Q: A phenylalanine on one helix of the target, an acyl-CoA thioesterase from Gammaproteobacteria, sits in the binding site alongside an exposed strand. How does this 64-residue minibinder meet that surface?

Target sequence: MNDLNARFPVVISQDLVWGDMDAFAHINNTVYFRYFEDVRIEYFKRIKVLEYMNRTQVGPILASARCDFRAPLTFPDRIQVGTIATDFEAKRFTMKYEVHSEGLGKVAAKGEGTIVYYDYANKRSCEIPAEILASIKTLQTDYA

Starting binder: RKIRRMELRDDNGEAVIVKLFYEDGEVLEFILSGDEIKEANGNEDVEELVEDLKEILDIFKSRL

This is the structural model for those sequences.
């Protein structure tokens, strides 16, 4: 738990939802991508991505996602999900994720996704706005 | 059997490519387009995966 906050600029916590378990009494593998989505949206809120997109019609698109499953999650439990942006290119960057289980006391999953910047008005990819890059740098000042 | 990794990739907004990597080393690939699910390289029982594959399509709907 403490380690996650030292490695990730944005961390959210939630209780597992019983209804997200499948017939094998583990959280369904697809639900982990919703855990990533939730922390990604919180990250975007902090760097004003949604505000910028509403104003300019320029915003991110999730081009790919991956989850590596390390230990199954079972209700009841509480998890923490962290994310960090890395591997910056002109038009894209990677977001990395970790899911930590309080009940297991360890990382249960790791993930990543590729974010491509997009101009919705012109329907084409575009460079990451300088304003967005500056906000990311500010948020991640103390992180590797 | 257990999945060790799941990979999802948007195919120009027209489909989602899904790869399932099992702990035994098998890899299955699916192409999800609209409501249609096509298995690219295996004979796994698609019916057991249908609900999971539908949830994957929802992940990409918001595009964020």
């Amino acid at each position: 738990m403490n380690d996650l906050n030292a490695r990730f600029p944005v961390v959210i916590s939630q209780d597992l939802v019983w209804g997200d378990m499948d017939a094998f009494a583990h959280i369904n593998n697809t639900v982990y991508f919703r855990y990533f989505e939730d922390v990604r949206i919180e990250y975007f809120k902090r760097i004003k991505v949604l505000e910028y997109m509403n104003r300019t019609q320029v915003g991110p698109i999730l081009a790919s996602a991956r989850c590596d499953f390390r230990a199954p999650l079972t209700f009841p439990d509480r998890i923490q999900v962290g994310t960090i942006a890395t591997d910056f290119e002109a038009k894209r960057f990677t977001m990395k994720y970790e899911v930590h289980s309080e009940g297991l006391g360890k990382v249960a999953a790791k993930g990543e996704g590729t974010i491509v910047y997009y101009d919705y008005a012109n329907k084409r990819s575009c460079e990451i706005p300088a304003e967005i890059l500056a906000s990311i740098k500010t948020l991640q000042t103390d992180y590797a | 059997r257990k999945i060790r990794r799941m990979e999802l990739r948007d195919d120009n907004g027209e489909a989602v490519i899904v790869k399932l990597f099992y702990e035994d080393g098998e890899v299955l690939e699916f192409i999800l387009s609209g409501d249609e699910i096509k298995e690219a390289n295996g004979n796994e029982d698609v019916e057991e995966l249908v609900e999971d594959l539908k949830e994957i399509l929802d992940i990409f709907k918001s595009r964020l």

A: The binder's first strand pairs with the target's backbone from Ala63 to Phe69. Both that binder strand and the binder's helix touch the phenylalanine, Phe33, while the tail reaches target Ile41, Met53 and Pro60. All structures and binding effects here are computed, not measured.

Q: Binder Met6 touches target Phe33 and Phe69. What does isoleucine in place of Met6 do?

A: Predicted affinity holds steady. Isoleucine keeps both contacts and the backbone hydrogen bond to target Cys67, apparently doing the same job. The starting design remains the current lead.

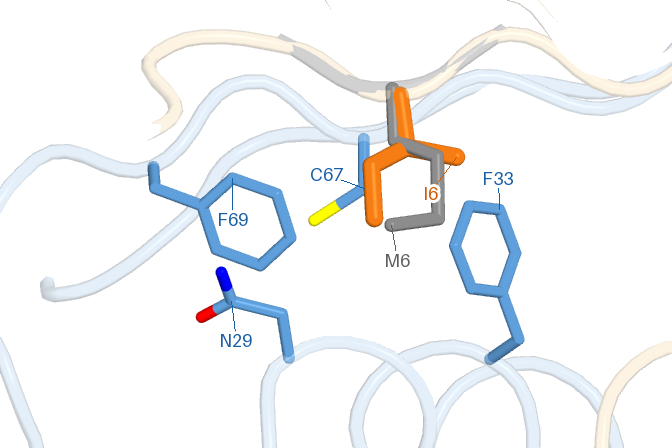
Isoleucine in place of Met6 near target Phe33 and Phe69, with the old side chain gray, the new one orange and target residues blue. In every panel, a dashed line is a polar contact in that particular model; some don't hold up in repeat predictions, and the text doesn't count them.

Q: Binder Asp52 contacts target Asn28 and Thr30, and binder Leu64 lies against target Ile41, Met53 and Pro60. What about tyrosine in place of Asp52 with isoleucine in place of Leu64?

A: This candidate is predicted to bind about as tightly, and neither edit stays. Tyrosine trades a hydrogen bond to target Asn28 for packing, while isoleucine keeps leucine's neighbors.

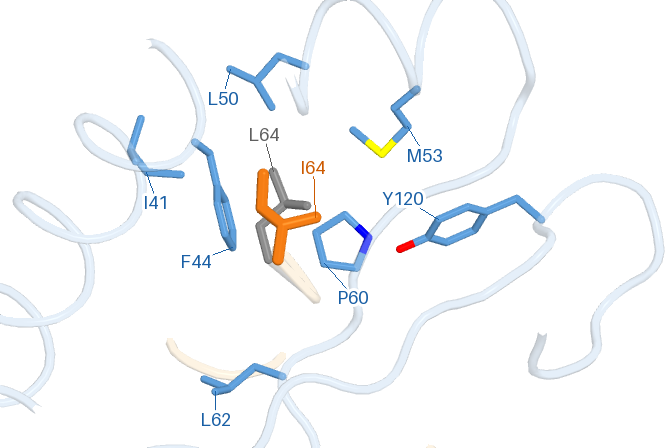
Isoleucine in place of Leu64, near target Ile41, Met53 and Pro60.

Q: Binder Ile56 touches target Thr30. How about leucine in place of Ile56, with phenylalanine in place of Leu64 at the tail?

A: The pair is predicted to boost binding and becomes the current lead. Leucine adds target Phe33, and phenylalanine adds target Phe44 and Leu50. Fuller hydrophobic packing probably explains the gain, though neither edit can be credited alone.

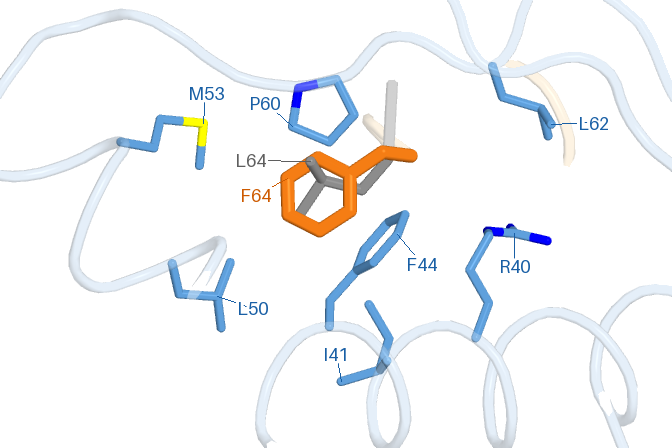
Phenylalanine in place of Leu64, near target Ile41, Phe44, Leu50 and Met53.

Q: Binder Leu28, on the third strand, has no lasting target contact. What comes of alanine in place of Leu28?

A: Predicted binding is essentially unchanged, so leucine stays. Alanine likewise seems to lie outside the interface.

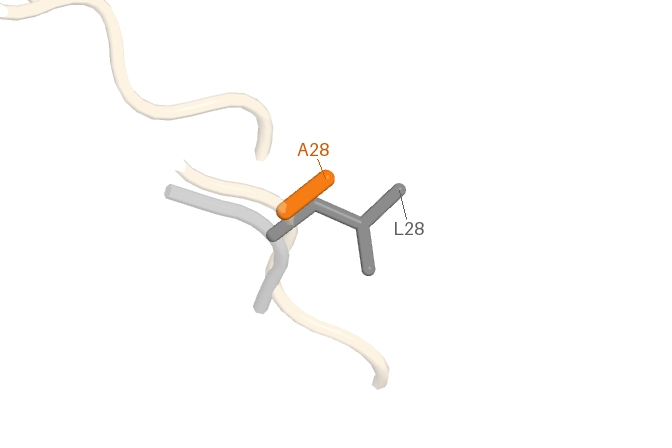
Alanine in place of Leu28, with no target residue close enough to show.

Q: Binder Glu55 touches target Thr30 and forms a salt bridge with target Arg34. What if the charge reverses, with lysine in place of Glu55?

A: The candidate is expected to be a comparable binder, and the current lead stands. Lysine keeps the packing but loses the bridge, which suggests that the bridge contributes little.

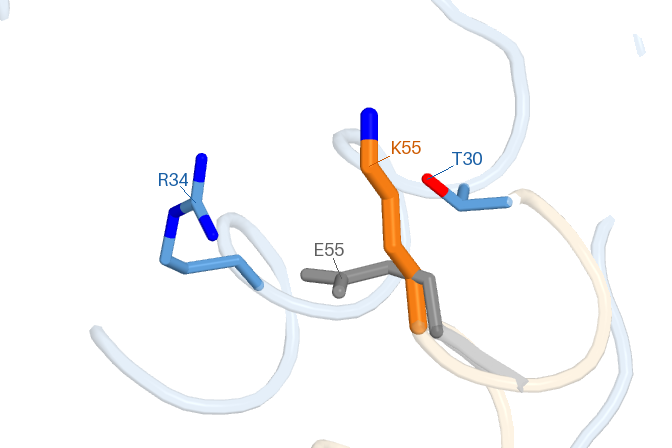
Lysine in place of Glu55, beside target Thr30 and Arg34.

Q: Binder Ile59 rests against target Thr30, Phe33 and Arg34. What about lysine in place of Ile59 together with isoleucine in place of Glu55?

A: Predicted affinity falls. Lysine forms a salt bridge with target Glu37 but leaves Thr30 and Phe33, while the new isoleucine only grazes Thr30. The added charge pair probably cannot repay the lost hydrophobic packing, although both edits may contribute.

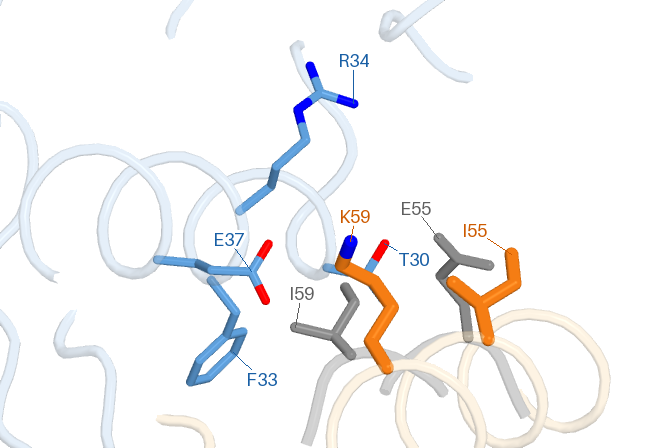
Lysine in place of Ile59 and isoleucine in place of Glu55, near target Phe33, Arg34 and Glu37.

Q: Binder Arg9 touches target Ser64. Suppose tyrosine in place of Arg9 accompanies isoleucine in place of Glu55?

A: Predicted binding stays level, and neither is kept. Tyrosine still touches target Ser64, and isoleucine touches target Thr30. This points to lysine at binder position 59 as the likelier cause of the previous loss.

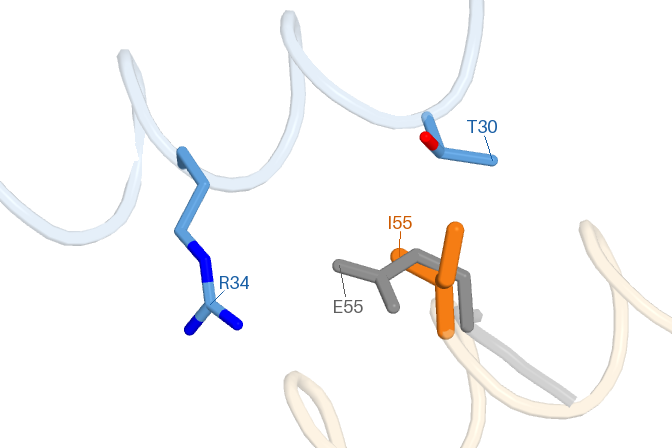
Isoleucine in place of Glu55, beside target Thr30 and Arg34.

Q: Binder Glu7 lies against target Arg66, and binder Phe64 occupies the hydrophobic patch around target Phe44. What about glutamine in place of Glu7 and tyrosine in place of Phe64?

A: This candidate is predicted to bind more weakly. Both positions keep their partners, though a few contacts disappear elsewhere. A hydroxyl among hydrophobic residues could be costly, as could removing a negative charge beside arginine.

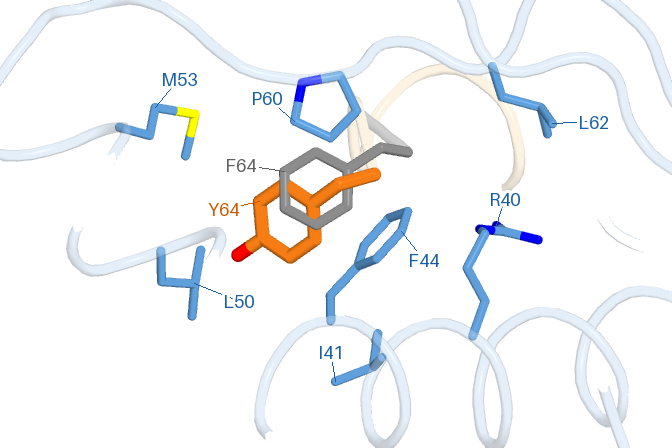
Tyrosine in place of Phe64, near target Ile41, Phe44 and Leu50.

Q: At that same spot beside target Arg66, what does proline in place of Glu7 do?

A: Predicted affinity falls sharply, and no reliable bound arrangement emerges. Proline lacks an amide hydrogen and restricts the backbone, so it plausibly distorts the pairing strand.

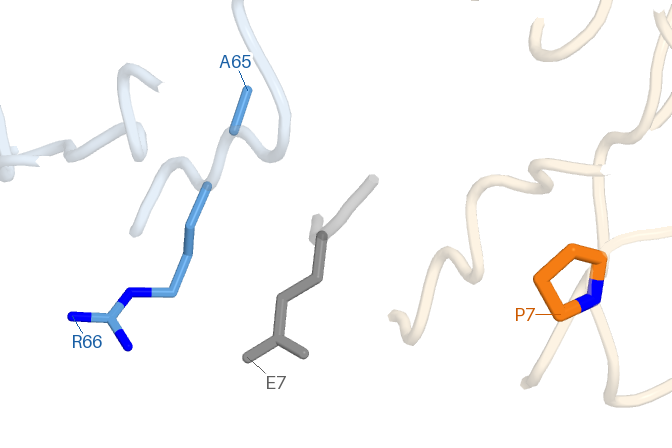
Proline in place of Glu7, overlaid on the earlier design's pose near target Ala65 and Arg66.

Q: Binder Arg5 forms a salt bridge with target Asp68 but sits near the like-charged Arg66, and binder Arg63 brushes target Pro60 and Ile61. What about asparagine in place of Arg5 with methionine in place of Arg63?

A: Together they are predicted to diminish binding. Asparagine hydrogen-bonds to target Cys67 and Asp68, and methionine meets target Arg40, Phe44 and Leu62. Losing the salt bridge and binder Phe64's backbone bond to target Arg40 may outweigh those additions.

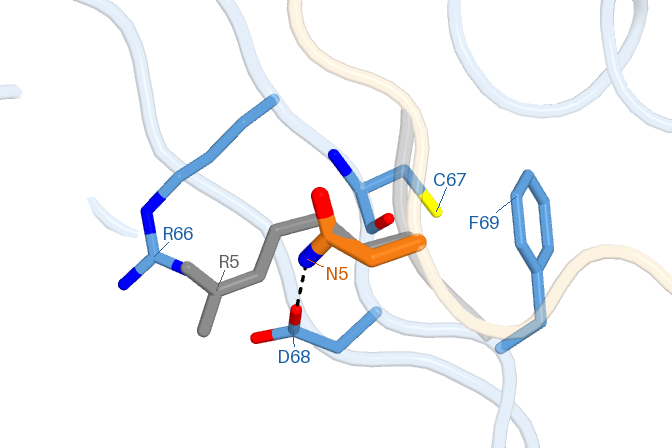
Asparagine in place of Arg5, near target Arg66, Cys67 and Asp68.

Q: Back beside target Thr30 and Arg34, how does methionine in place of Glu55 fare?

A: It makes no appreciable difference to predicted affinity. Methionine retains the contact with target Thr30, and the salt bridge again looks dispensable.

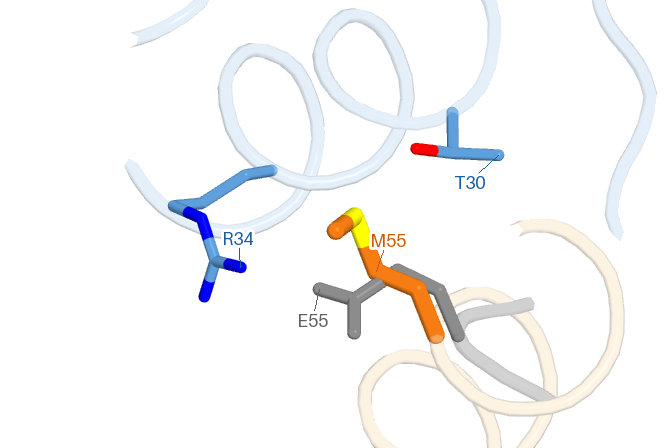
Methionine in place of Glu55, beside target Thr30 and Arg34.

Q: Binder Ser62 hydrogen-bonds to target Glu37. What about tryptophan in place of Ser62, plus aspartate in place of Arg5, the partner of target Asp68?

A: The result is expected to be a far weaker binder. Aspartate pairs with target Arg66 instead of Asp68, and tryptophan finds no stable partner. Either lost polar interaction could matter, and relieving the repulsion between arginines evidently does not compensate.

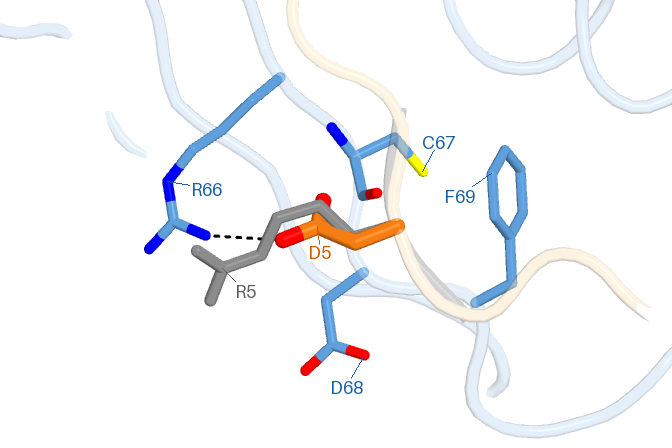
Aspartate in place of Arg5, near target Arg66 and Asp68.

Q: Binder Phe60 covers the target strand from Leu62 to Ala65. What happens with aspartate in place of Phe60?

A: Predicted affinity falls steeply. That packing disappears, and aspartate sits near target Glu37. Lost hydrophobic cover and repulsion between negative charges are the likely causes.

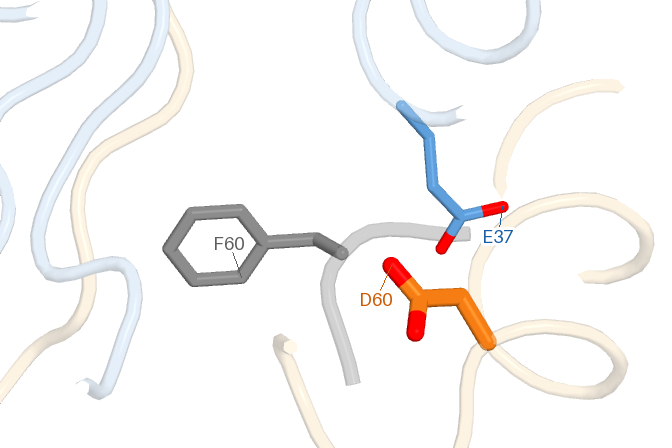
Aspartate in place of Phe60 near target Glu37, with the old binder overlaid on the new pose.

Q: Binder Met6 touches target Asn29, Phe33 and Phe69, and binder Leu8 also meets Phe33. What about tyrosine in place of each?

A: This candidate is predicted to bind much more weakly. Binder Tyr6 keeps methionine's partners, but Tyr8 leaves target Phe33 for Ser64 and Ala65. Both backbone bonds survive, so the rings may simply fit poorly around Phe33.

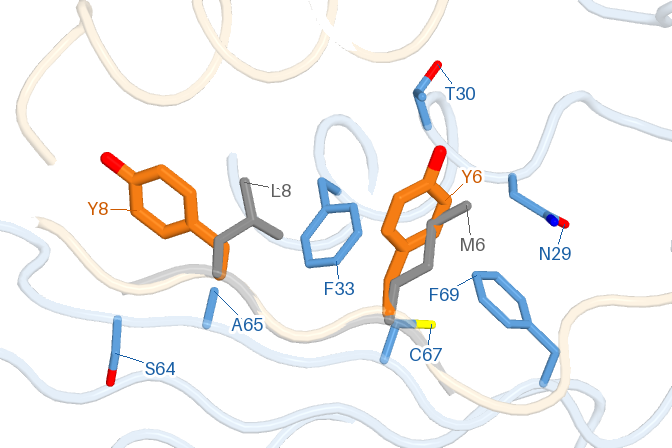
Tyrosine in place of both Met6 and Leu8, near target Phe33, Ala65 and Phe69.

Q: Binder Arg4 makes a backbone hydrogen bond with target Phe69. Does methionine in place of Arg4 matter?

A: Predicted binding is much the same, so arginine stays. The bond persists, as suits a contact that needs no particular side chain.

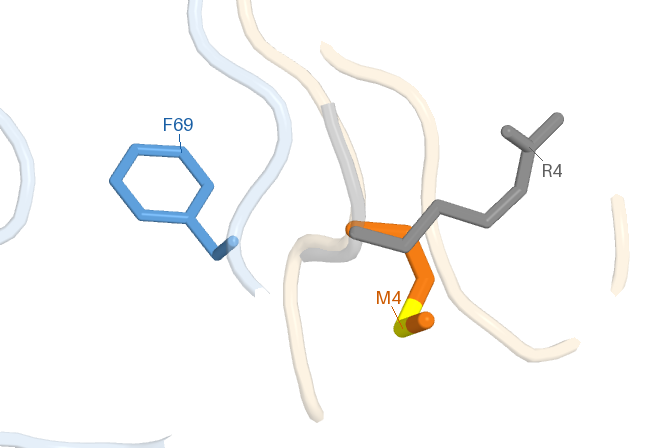
Methionine in place of Arg4, beside target Phe69.

Q: And glutamine in place of Glu55, removing the charge that pairs with target Arg34?

A: Predicted affinity hardly moves. Glutamine touches target Thr30 without the bridge, just as lysine and methionine do.

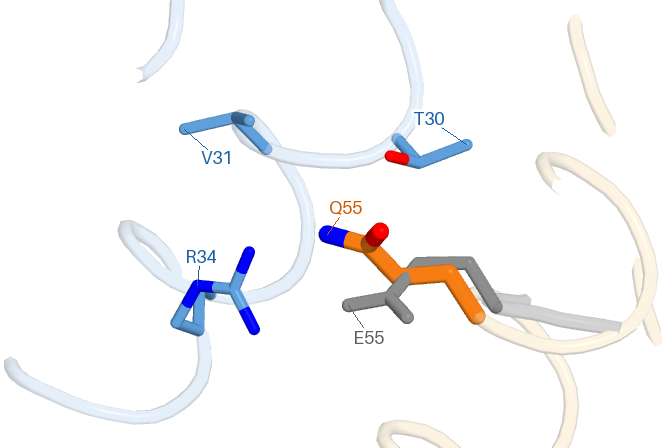
Glutamine in place of Glu55, near target Thr30, Val31 and Arg34.

Q: Binder Met6 and Leu56 both touch target Phe33. What about valine in place of Met6 with tryptophan in place of Leu56?

A: A weaker binder is expected. Valine gives up target Asn29 and tryptophan reaches it, while other binder helix residues lose contacts with target Thr30 and Arg34. The bulky ring may shift the helix, but valine's share is unresolved.

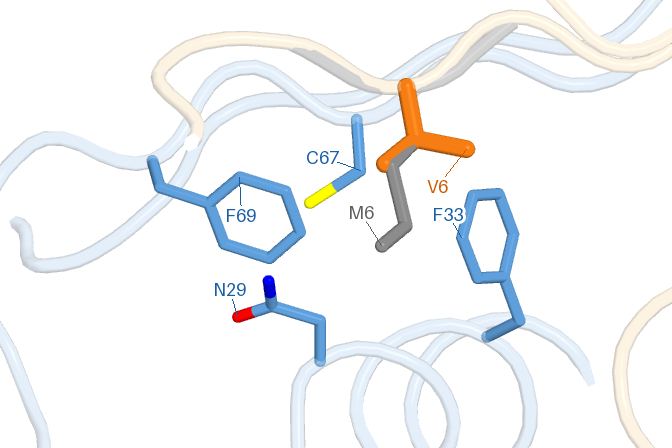
Valine in place of Met6, near target Asn29, Phe33 and Phe69.

Q: In the current lead, Met6 touches target Asn29, Phe33 and Phe69. What does isoleucine in place of Met6 do in this setting?

A: Predicted affinity rises, and this becomes the current lead. Isoleucine keeps both target rings and the backbone bond to target Cys67 but loses Asn29, so contacts alone do not explain the gain. The same edit is neutral in the starting design, suggesting that its value depends on binder Leu56, Phe64 or both.

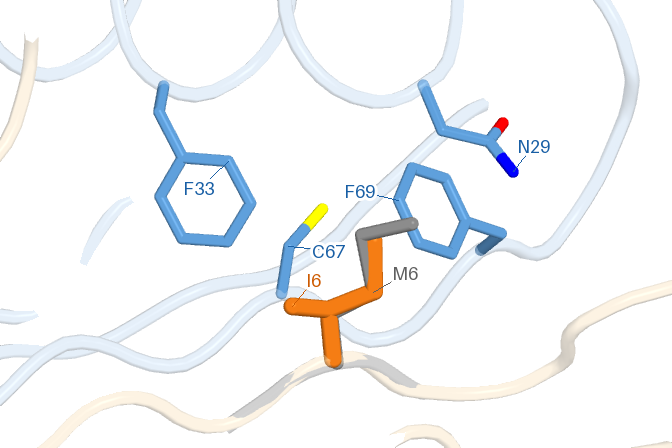
Isoleucine in place of Met6, near target Asn29, Phe33 and Phe69.

Q: Binder Asp11 has no persistent target partner. What about tyrosine in place of Asp11?

A: The edit is predicted to diminish binding. Tyrosine finds no partner either, yet the binder's helix loses contacts with target Thr30 and Arg34. The effect seems indirect, and its cause is unclear.

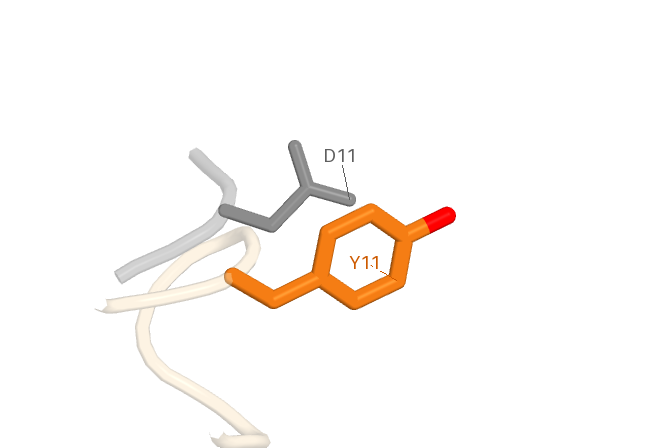
Tyrosine in place of Asp11, with no target residue close enough to show.

Q: Which design comes out best overall?

A: The one carrying isoleucine in place of Met6, leucine in place of Ile56 and phenylalanine in place of Leu64. It is predicted to bind far more tightly than the start, with a confidently modelled interface.

Final binder: RKIRRIELRDDNGEAVIVKLFYEDGEVLEFILSGDEIKEANGNEDVEELVEDLKELLDIFKSRF

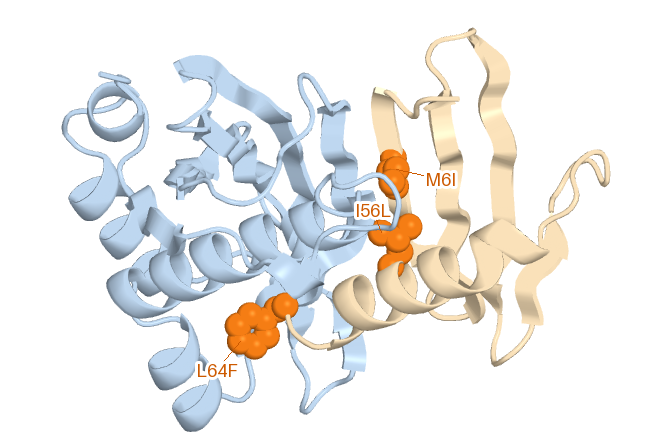
The final complex, with the target pale blue, the binder pale orange and side chains that differ from the start as orange spheres.

Q: What does this target want from a binder?

A: The predictions favor a regular strand pairing through binder positions 4, 6, 8 and 10, with aliphatic side chains at 6, 8, 56 and 59 around target Phe33. They favor phenylalanine at binder position 60, over the target strand, and at 64, against target Phe44 and Leu50. Binder Arg5 and Ser62 look worth keeping for target Asp68 and Glu37, though neither is edited alone, while binder positions 4 and 55 tolerate change.

They disfavor proline at binder position 7, aspartate at 60 and tyrosine at 11. Paired edits also suggest avoiding lysine at 59, tyrosine at 64 and bulky rings crowding target Phe33.